Biochemist: The target is pyridoxamine 5'-phosphate oxidase from Actinomycetes: MASWQDVERAEPEFAQRVRALFDAHKHKTIATLRADGSPRISGIEAVFEGGELVFGSMPNARKGADLRSDPRFALHSATVDPVEGAEAQWPGEAKISGRAIAAGPITEERDGDRFHADIAEVVHTHLNQEATMLVIEWRSPPQGLRRIERE

The starting minibinder is: DEEFWAILDAFNAIKEEAKKSGLSPIEQDKFDDEVTAEQKATMTEFVKENGLPISLIDLNHMF

Predicted complex (target, then binder):
Amino acid sequence: MASWQDVERAEPEFAQRVRALFDAHKHKTIATLRADGSPRISGIEAVFEGGELVFGSMPNARKGADLRSDPRFALHSATVDPVEGAEAQWPGEAKISGRAIAAGPITEERDGDRFHADIAEVVHTHLNQEATMLVIEWRSPPQGLRRIERE
Amino acid sequence: DEEFWAILDAFNAIKEEAKKSGLSPIEQDKFDDEVTAEQKATMTEFVKENGLPISLIDLNHMF
């Protein structure tokens, strides 16, 4: 498992492209686990701050309760369709998954539940010059970065 | 707005109090989902009635 800073240090250009996709839109999508193990999809704000991927919600929000019960998450950047005839300009999309770590002792404040990501996997998907799908996958050491082409 | 936050706190207190009733984790989760739906509806109406500068998308994503 790795911090965002660990990903940046290991693969700075890859991390920069993933960060740009997340920073392009305020709201992202997060998958969390309910008490019965079923999935929940929620909108969420997520930012890169101080070497961490940080996200949160209001106190006792449903996604926050999920993460306190089972810290596993998957986070997706906002999605944008490729424009026909301009596929090379498609920004792509990215996913980050891992475990949410409570961000310190926050006393009763109105900024809500805060989490830092303990990252297991980062995926960047975009199109190559031949308009085929290029998937770049990073996993926490020892596996590291892998490049996968798909048609 | 203090009243906006008081509404949030009141619904959250209902969820906290229900933990004392002996519900299983799954039952508690289902109860909390139901309370949160009512919380969201109530706070959405409050934002609309009082013209608060919180977008409804941002409000929805608070829960």
């Amino acid at each position: 498992m790795a911090s965002w800073q660990d990903v940046e240090r290991a693969e700075p250009e890859f991390a920069q492209r993933v960060r740009a996709l997340f920073d392009a839109h305020k709201h992202k999508t997060i998958a969390t686990l309910r008490a019965d193990g079923s999935p929940r999809i929620s909108g969420i704000e997520a930012v890169f701050e101080g070497g961490e991927l940080v996200f949160g919600s209001m106190p006792n929000a449903r996604k926050g309760a999920d993460l306190r019960s089972d810290p596993r998450f998957a986070l997706h950047s906002a999605t944008v369709d490729p424009v026909e005839g301009a596929e090379a300009q498609w920004p792509g999309e990215a996913k980050i998954s891992g475990r949410a770590i409570a961000a310190g002792p926050i006393t009763e404040e109105r900024d809500g539940d805060r989490f830092h990501a303990d990252i297991a996997e980062v995926v960047h998907t975009h199109l190559n010059q031949e308009a085929t799908m290029l998937v770049i996958e990073w996993r926490s050491p020892p596996q590291g970065l892998r490049r996968i082409e798909r048609e | 707005d203090e009243e906006f936050w008081a509404i949030l706190d009141a619904f959250n207190a209902i969820k906290e109090e229900a933990k004392k009733s002996g519900l299983s984790p799954i039952e508690q989760d289902k109860f909390d989902d139901e309370v949160t739906a009512e919380q969201k509806a109530t706070m959405t109406e409050f934002v609309k009635e009082n013209g608060l500068p919180i977008s409804l998308i941002d409000l929805n994503h608070m829960f």

Structural biologist: Every structure and every effect on binding discussed here is computed rather than measured.

Biochemist: Binder Glu16 grazes target Asn60, and binder Phe63 shares a backbone-to-backbone hydrogen bond with target Arg62. How do you categorise E16K with F63L?

Structural biologist: As affinity-reducing, by prediction, so the starting design remains the incumbent. The variant has no reliable pose, so the contacts can't say which swap is responsible.

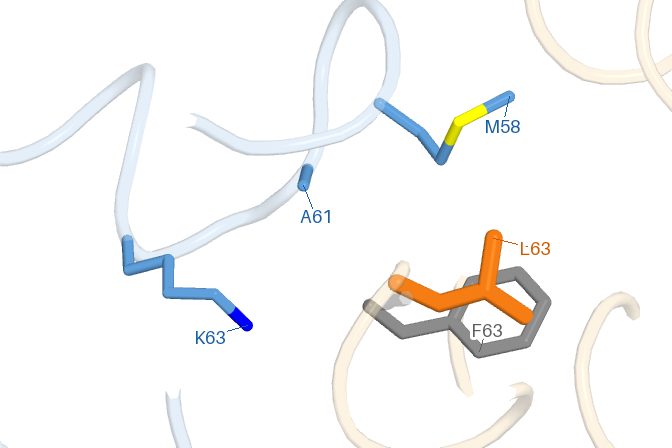
F63L is shown with the old side chain gray, the new one orange, and target Met58, Ala61 and Lys63 blue. Only one of the repeated predictions is pictured each time, with dashes for its possible hydrogen bonds; the discussion ignores those that don't recur across predictions.

Biochemist: Binder Asp33 forms salt bridges with target Arg40 and Arg62. Is D33H, again with F63L, expected to enhance or reduce affinity?

Structural biologist: To reduce it. No convincing complex emerges. Histidine lacks the negative charge that suits those arginines, though F63L could also contribute.

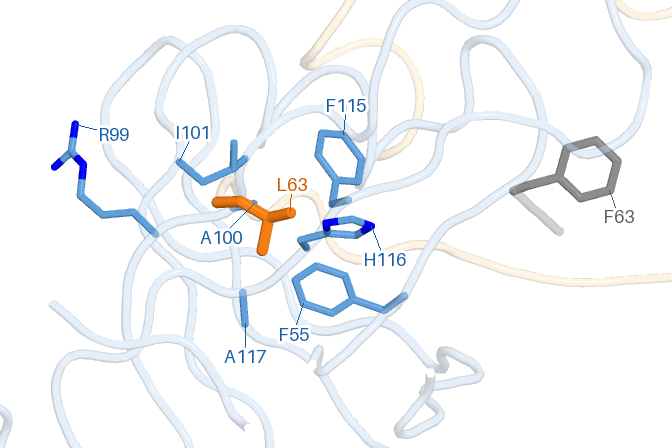
F63L is overlaid on the incumbent's pose, with target Phe55, Arg99 and Phe115.

Biochemist: Binder Trp5 rests against target Met58 and Arg110. Characterise the effect of W5L with D33T.

Structural biologist: Unfavourable: predicted binding suffers. The binder's placement is uncertain, but leucine offers less packing surface and threonine has no charge, so either could matter.

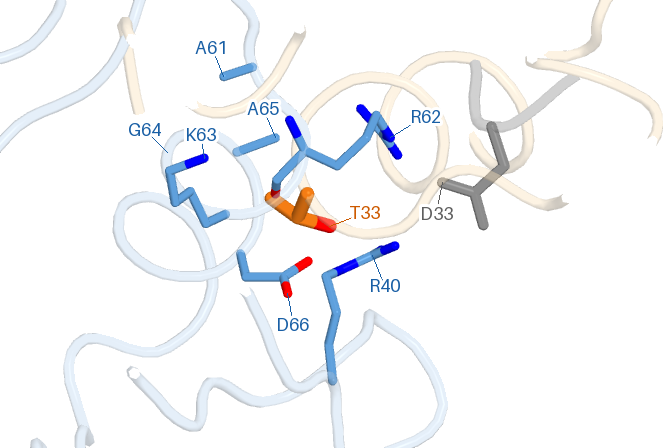
D33T is overlaid on the incumbent's pose, with target Arg40, Arg62 and Asp66.

Biochemist: Binder Asp32, like its neighbour Asp33, pairs with target Arg62. Would D32N with D33E destabilise the complex?

Structural biologist: Yes, it is predicted to be less stable, and its geometry is unresolved. Asparagine removes a charge, while glutamate may hold its charge too far out.

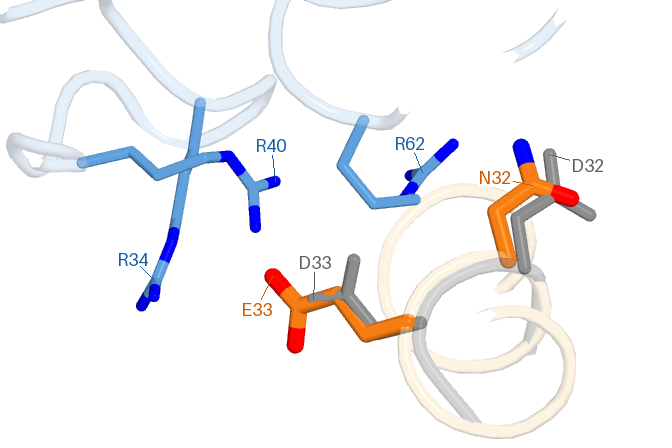
D32N and D33E are overlaid on the incumbent's pose, with target Arg34, Arg40 and Arg62.

Biochemist: Binder Lys40 has no lasting target contact, while binder Asp58 salt-bridges target Lys26 and hydrogen-bonds to target His27. What is the impact of K40I and D58E, together with D32A?

Structural biologist: Most likely negative, the prediction says. With no dependable pose, I can only suggest that the longer acid fits poorly beside the target's similarly charged Glu45.

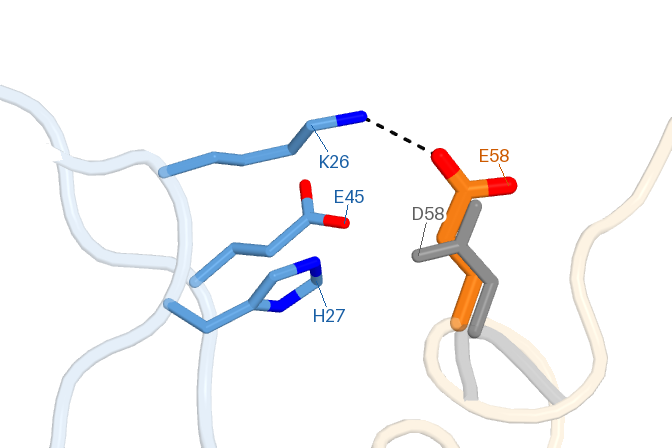
D58E is shown with target Lys26, His27 and Glu45.

Biochemist: Binder Leu8 only brushes target Met58. Should L8F, paired with D32A, go into affinity maturation?

Structural biologist: Yes, predicted binding improves greatly, and this becomes the incumbent. Binder Phe8 packs against target Met58 and Pro59, while binder Ala32 hardly reaches target Arg62. Binder Glu16 gains a hydrogen bond to target Asn60, and binder Asp29 gains one to the backbone of target Ala35. The ring plausibly covers a hydrophobic patch better than leucine, though neither swap is tested alone. The salt bridge from binder position 32 appears dispensable.

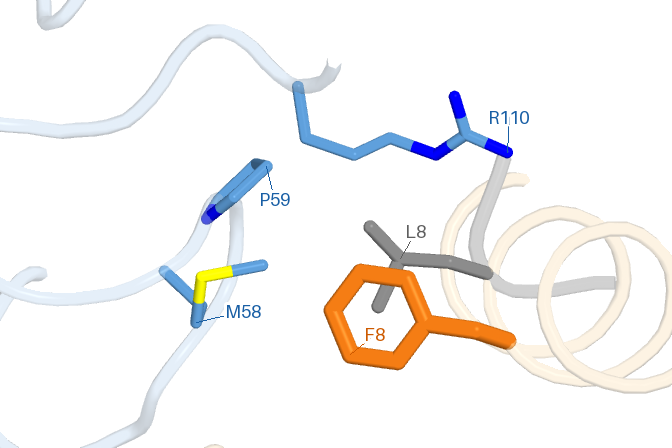
L8F is shown with target Met58, Pro59 and Arg110.

Biochemist: Binder Pro25 skims target Ala35, and binder Phe63 has its backbone bond to target Arg62. Which category fits P25Y with F63Q?

Structural biologist: Strongly affinity-reducing, as modelled, with no trustworthy pose. Tyrosine may crowd the interface, or the terminal phenylalanine may matter in a way its backbone bond doesn't explain.

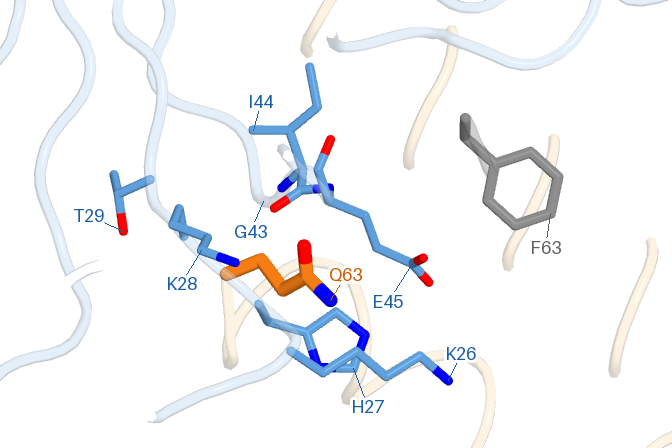
F63Q is overlaid on the incumbent's pose, with target Lys26, His27 and Glu45.

Biochemist: Binder Thr36 leans on target Arg62. Binder His61 lies against target His27 and Gly43, hydrogen-bonding to that histidine and, through its own backbone, to target Lys63. Should T36Q with H61T raise or lower affinity?

Structural biologist: It is expected to lower it. Binder Gln36 keeps the packing and adds a hydrogen bond to target Arg62's backbone, while binder Thr61 keeps everything except the bond to target His27. However, the backbones of binder Asp29 and Phe63 lose their bonds to target Arg62, suggesting a disturbed fit around that arginine.

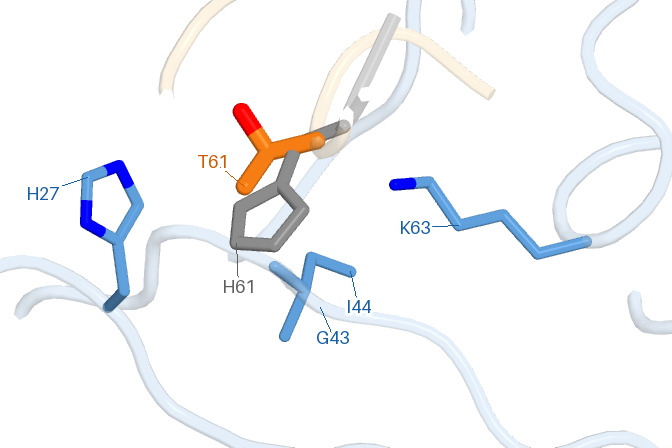
H61T is shown with target His27, Gly43 and Lys63.

Biochemist: Binder Phe8 covers target Met58 and Pro59, and binder Ala32 just reaches target Arg62. How would you characterise F8I with A32Q?

Structural biologist: Unfavourable: computed binding weakens. Binder Gln32 packs against target Arg62, but binder Ile8 reaches only target Met58. Binder Asn12 loses target Pro59 and Asn60, and binder Asp29 loses its bond to target Ala35. New contacts from binder Lys19, Met62 and Phe63 apparently don't compensate. Isoleucine may be too short to span the patch.

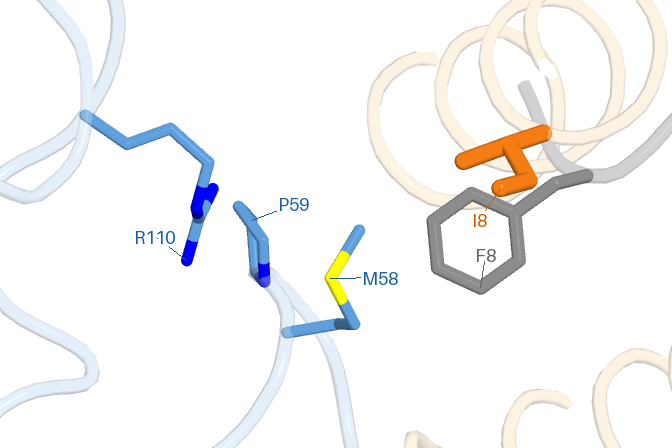
F8I is shown with target Met58, Pro59 and Arg110.

Biochemist: Binder Asp9 salt-bridges target Arg110, and binder Lys15 hydrogen-bonds to target Asn60's backbone. How would you describe the impact of D9Q with K15N?

Structural biologist: Very negative, by prediction, and the binder finds no clear placement. Glutamine cannot keep the charge pair, and asparagine may fall short of the backbone that lysine reaches.

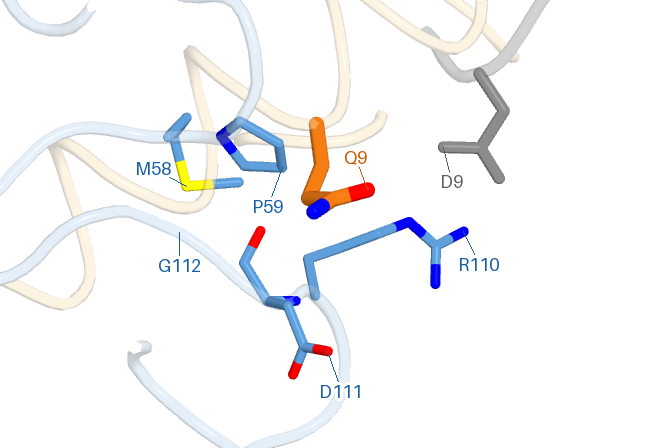
D9Q is overlaid on the incumbent's pose, with target Met58, Pro59 and Arg110.

Biochemist: Binder His61 engages target His27, Gly43 and Lys63, and binder Met62 sits against target Met58. Is H61S with M62L worth carrying forward?

Structural biologist: No, it severely undermines predicted binding. There is no firm pose to interpret. Serine gives up the ring, and branched leucine may fit less well than flexible methionine, but this variant can't separate them.

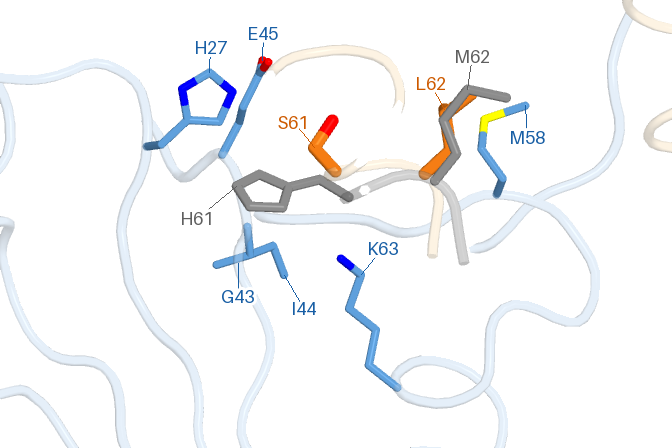
H61S and M62L are shown with target His27, Gly43, Met58 and Lys63.

Biochemist: Binder Glu16 touches and hydrogen-bonds to target Asn60, and binder Asp33 now bridges target Arg34, Arg40 and Arg62. Categorise E16A with D33E.

Structural biologist: Sharply affinity-reducing in the prediction, with no credible binding mode. Alanine forfeits the hydrogen bond. D33E also features in an earlier setback, hinting that the arginine cluster selects for length as well as charge.

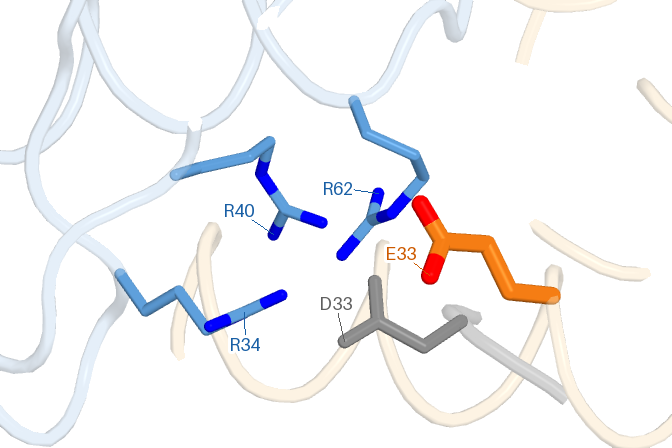
D33E is overlaid on the incumbent's pose, with target Arg34, Arg40 and Arg62.

Biochemist: Binder Asn12 bonds to target Pro59's backbone and rests on target Asn60, a helical turn from binder Phe8. Would N12A with F8L and F63M enhance or reduce affinity?

Structural biologist: I expect a large reduction. The pose is unreliable, but removing both ring and amide probably loosens the hold on the target's Met58 to Asn60 loop. The share due to F63M is unknown.

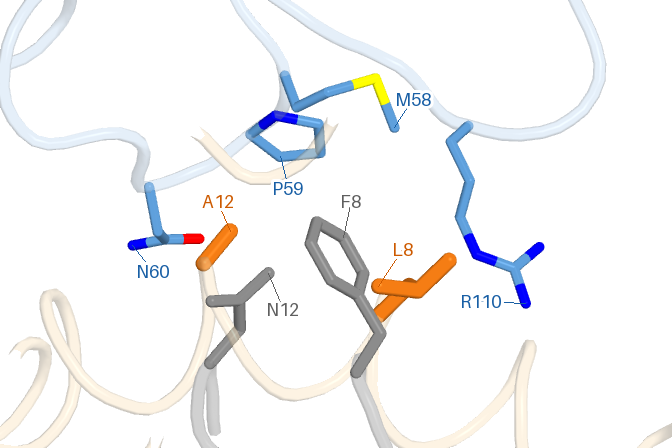
F8L and N12A are overlaid on the incumbent's pose, with target Met58, Pro59, Asn60 and Arg110.

Biochemist: Binder Ala10 makes no persistent target contact, and binder Ile26 nestles against target Ala35 and Asp36. Characterise A10K and I26V, combined with H61S opposite target His27.

Structural biologist: Favourable: modelled binding improves, and all three swaps enter the incumbent. Binder Lys10 stays clear of the target, Val26 preserves the packing, and Ser61 keeps only its backbone bond to target Lys63. Binder Asp29 loses its bond to target Ala35, and binder Asp33 its bridge to target Arg34, so the contacts don't explain the gain. Still, the binder's histidine looks dispensable, which shifts suspicion towards M62L in the earlier pairing.

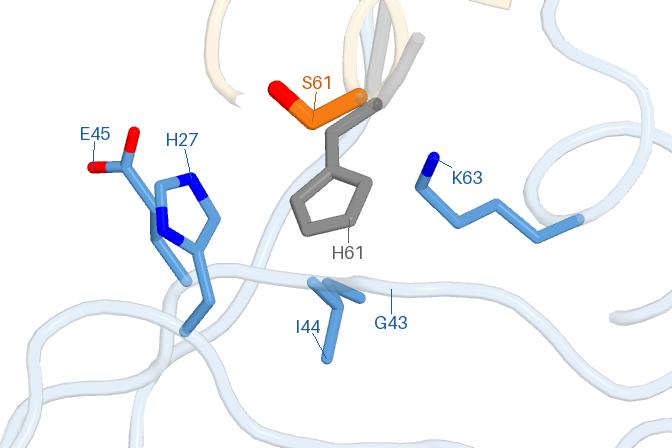
H61S is shown with target His27, Gly43 and Lys63.

Biochemist: Binder Val26 meets target Ala35 and Asp36, and binder Met62 meets target Met58. Would you expect V26A with M62R to destabilise the complex?

Structural biologist: Yes, the predicted destabilisation is large, and no pose is convincing. Alanine may be too small to pack, while arginine brings charge to a hydrophobic contact.

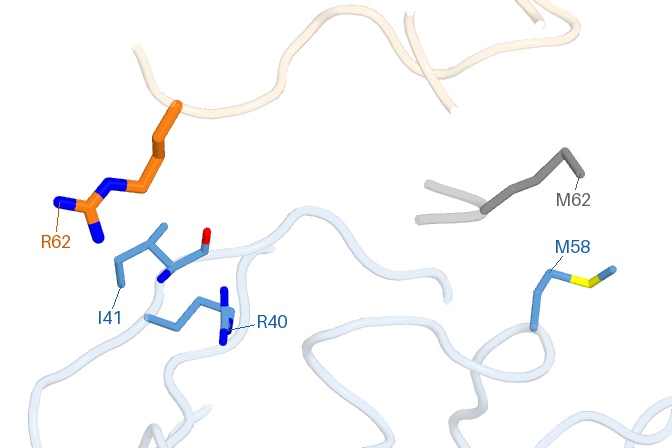
M62R is overlaid on the incumbent's pose, with target Arg40, Ile41 and Met58.

Biochemist: With binder Glu16 still on target Asn60 and binder Met62 on target Met58, what impact does E16D with M62G have?

Structural biologist: A strongly negative one, as computed. Binder Asp16 keeps the hydrogen bond without the packing, and binder Gly62 only grazes target Met58 and Lys63. Nearby, binder Ile57 leaves target His27, and binder Asp58 loses its bridge to target Lys26. Binder Asn12 switches its hydrogen bond from target Pro59 to Asn60, while binder Phe8 and Lys19 gain contacts. Glycine may both empty a packing site and loosen the end of the third helix.

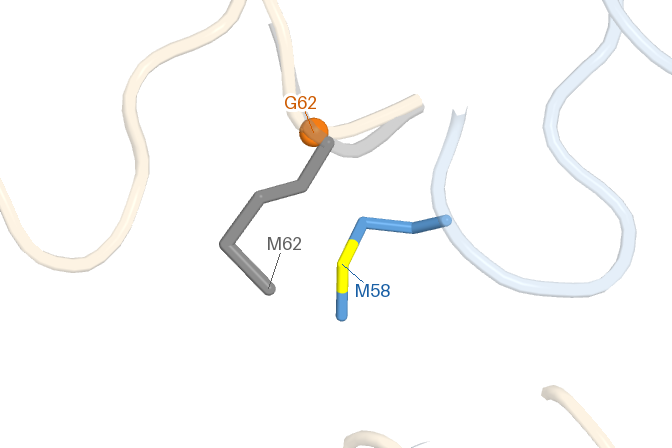
M62G is shown with target Met58.

Biochemist: Binder Asp33 pairs with target Arg40 and Arg62, and binder Phe63 bonds to the latter's backbone. Does D33Y with F63D belong in affinity maturation?

Structural biologist: No, predicted binding is far weaker. The complex is poorly defined, but a bulky neutral ring seems ill-suited to replacing those salt bridges. The terminal aspartate may add its own cost.

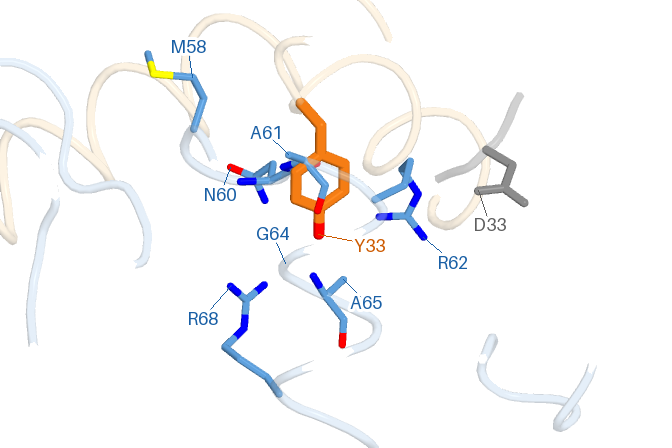
D33Y is overlaid on the incumbent's pose, with target Asn60, Arg62 and Arg68.

Biochemist: Binder Glu38 has no regular partner on the target, and binder Ile57 lies against target His27. How do you classify E38K with I57A?

Structural biologist: As affinity-enhancing, by prediction, so both join the incumbent. Binder Ala57 still packs against target His27, and binder Lys38 finds no steady partner. The contacts offer no clear explanation. Alanine's preference for helices or the altered surface charge might help.

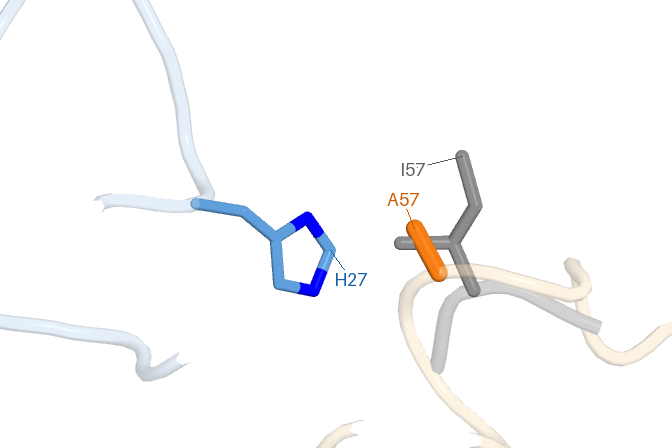
I57A is shown with target His27.

Biochemist: Binder Lys15 rests on target Asn60 and bonds to its backbone. Binder Asp29 salt-bridges target Arg40 and Arg62, packs against target Ala35, and makes backbone-mediated bonds with target Ala35 and Arg62, all near target Asp66. Is K15L with D29E expected to enhance or reduce affinity?

Structural biologist: To reduce it greatly. Binder Leu15 keeps the packing but cannot make the hydrogen bond. Binder Glu29 loses all those favourable contacts yet stays near the like charge of target Asp66. Binder Val26 slips off target Ala35, and binder Asn12 loses its former contacts, although it and binder Lys19 now bond to target Asn60. The longer acid probably misfits this site, though K15L may contribute.

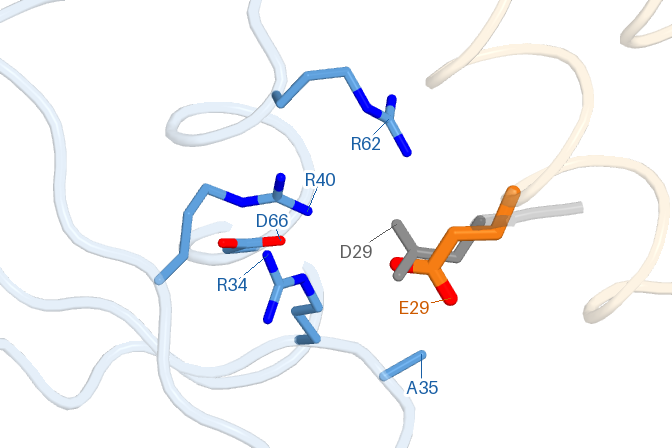
D29E is shown with target Ala35, Arg40, Arg62 and Asp66.

Biochemist: Which design comes out best overall?

Structural biologist: The incumbent carrying L8F, A10K, I26V, D32A, E38K, I57A and H61S. It has a confidently modelled interface and far better predicted binding than the start: DEEFWAIFDKFNAIKEEAKKSGLSPVEQDKFADEVTAKQKATMTEFVKENGLPISLADLNSMF

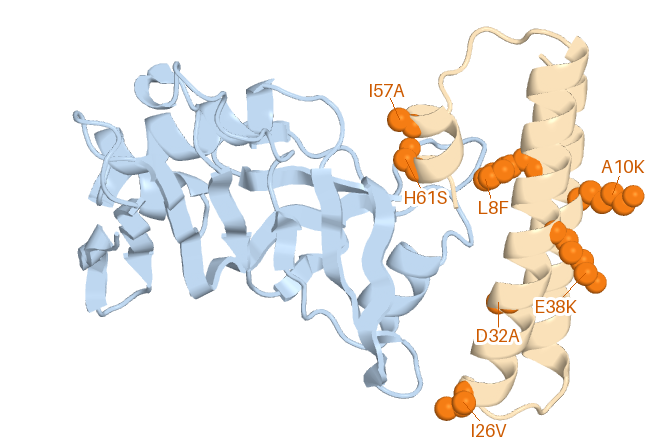
The final complex shows the target in pale blue and the binder in pale orange, with side chains that differ from the start as orange spheres.

Biochemist: What does this target want from a binder?

Structural biologist: The swaps all come in combinations, so individual preferences are inferences. The predictions favour short acids at binder positions 29 and 33, facing the target's cluster of Arg34, Arg40 and Arg62. Beside them, binder position 26 accepts valine or isoleucine against target Ala35 and Asp36, binder Thr36 packs against target Arg62, and alanine suffices at binder position 32.

They also favour hydrophobic cover for target Met58 from binder Trp5, Phe8 and Met62, with the phenylalanine extending to target Pro59. Polar groups surround that patch: binder Asp9 pairs with target Arg110, and binder Asn12, Lys15 and Glu16 hydrogen-bond along target Pro59 and Asn60. Near the binder's end, Asp58 engages target Lys26 and His27, while binder positions 57 and 61 can be small.

The predictions argue against lengthening or neutralising the binder's aspartates at 29 and 33, shrinking its Phe8, or stripping hydrogen-bonding groups from its first helix. They also favour keeping binder Met62 and Phe63, since every variant replacing either fares worse.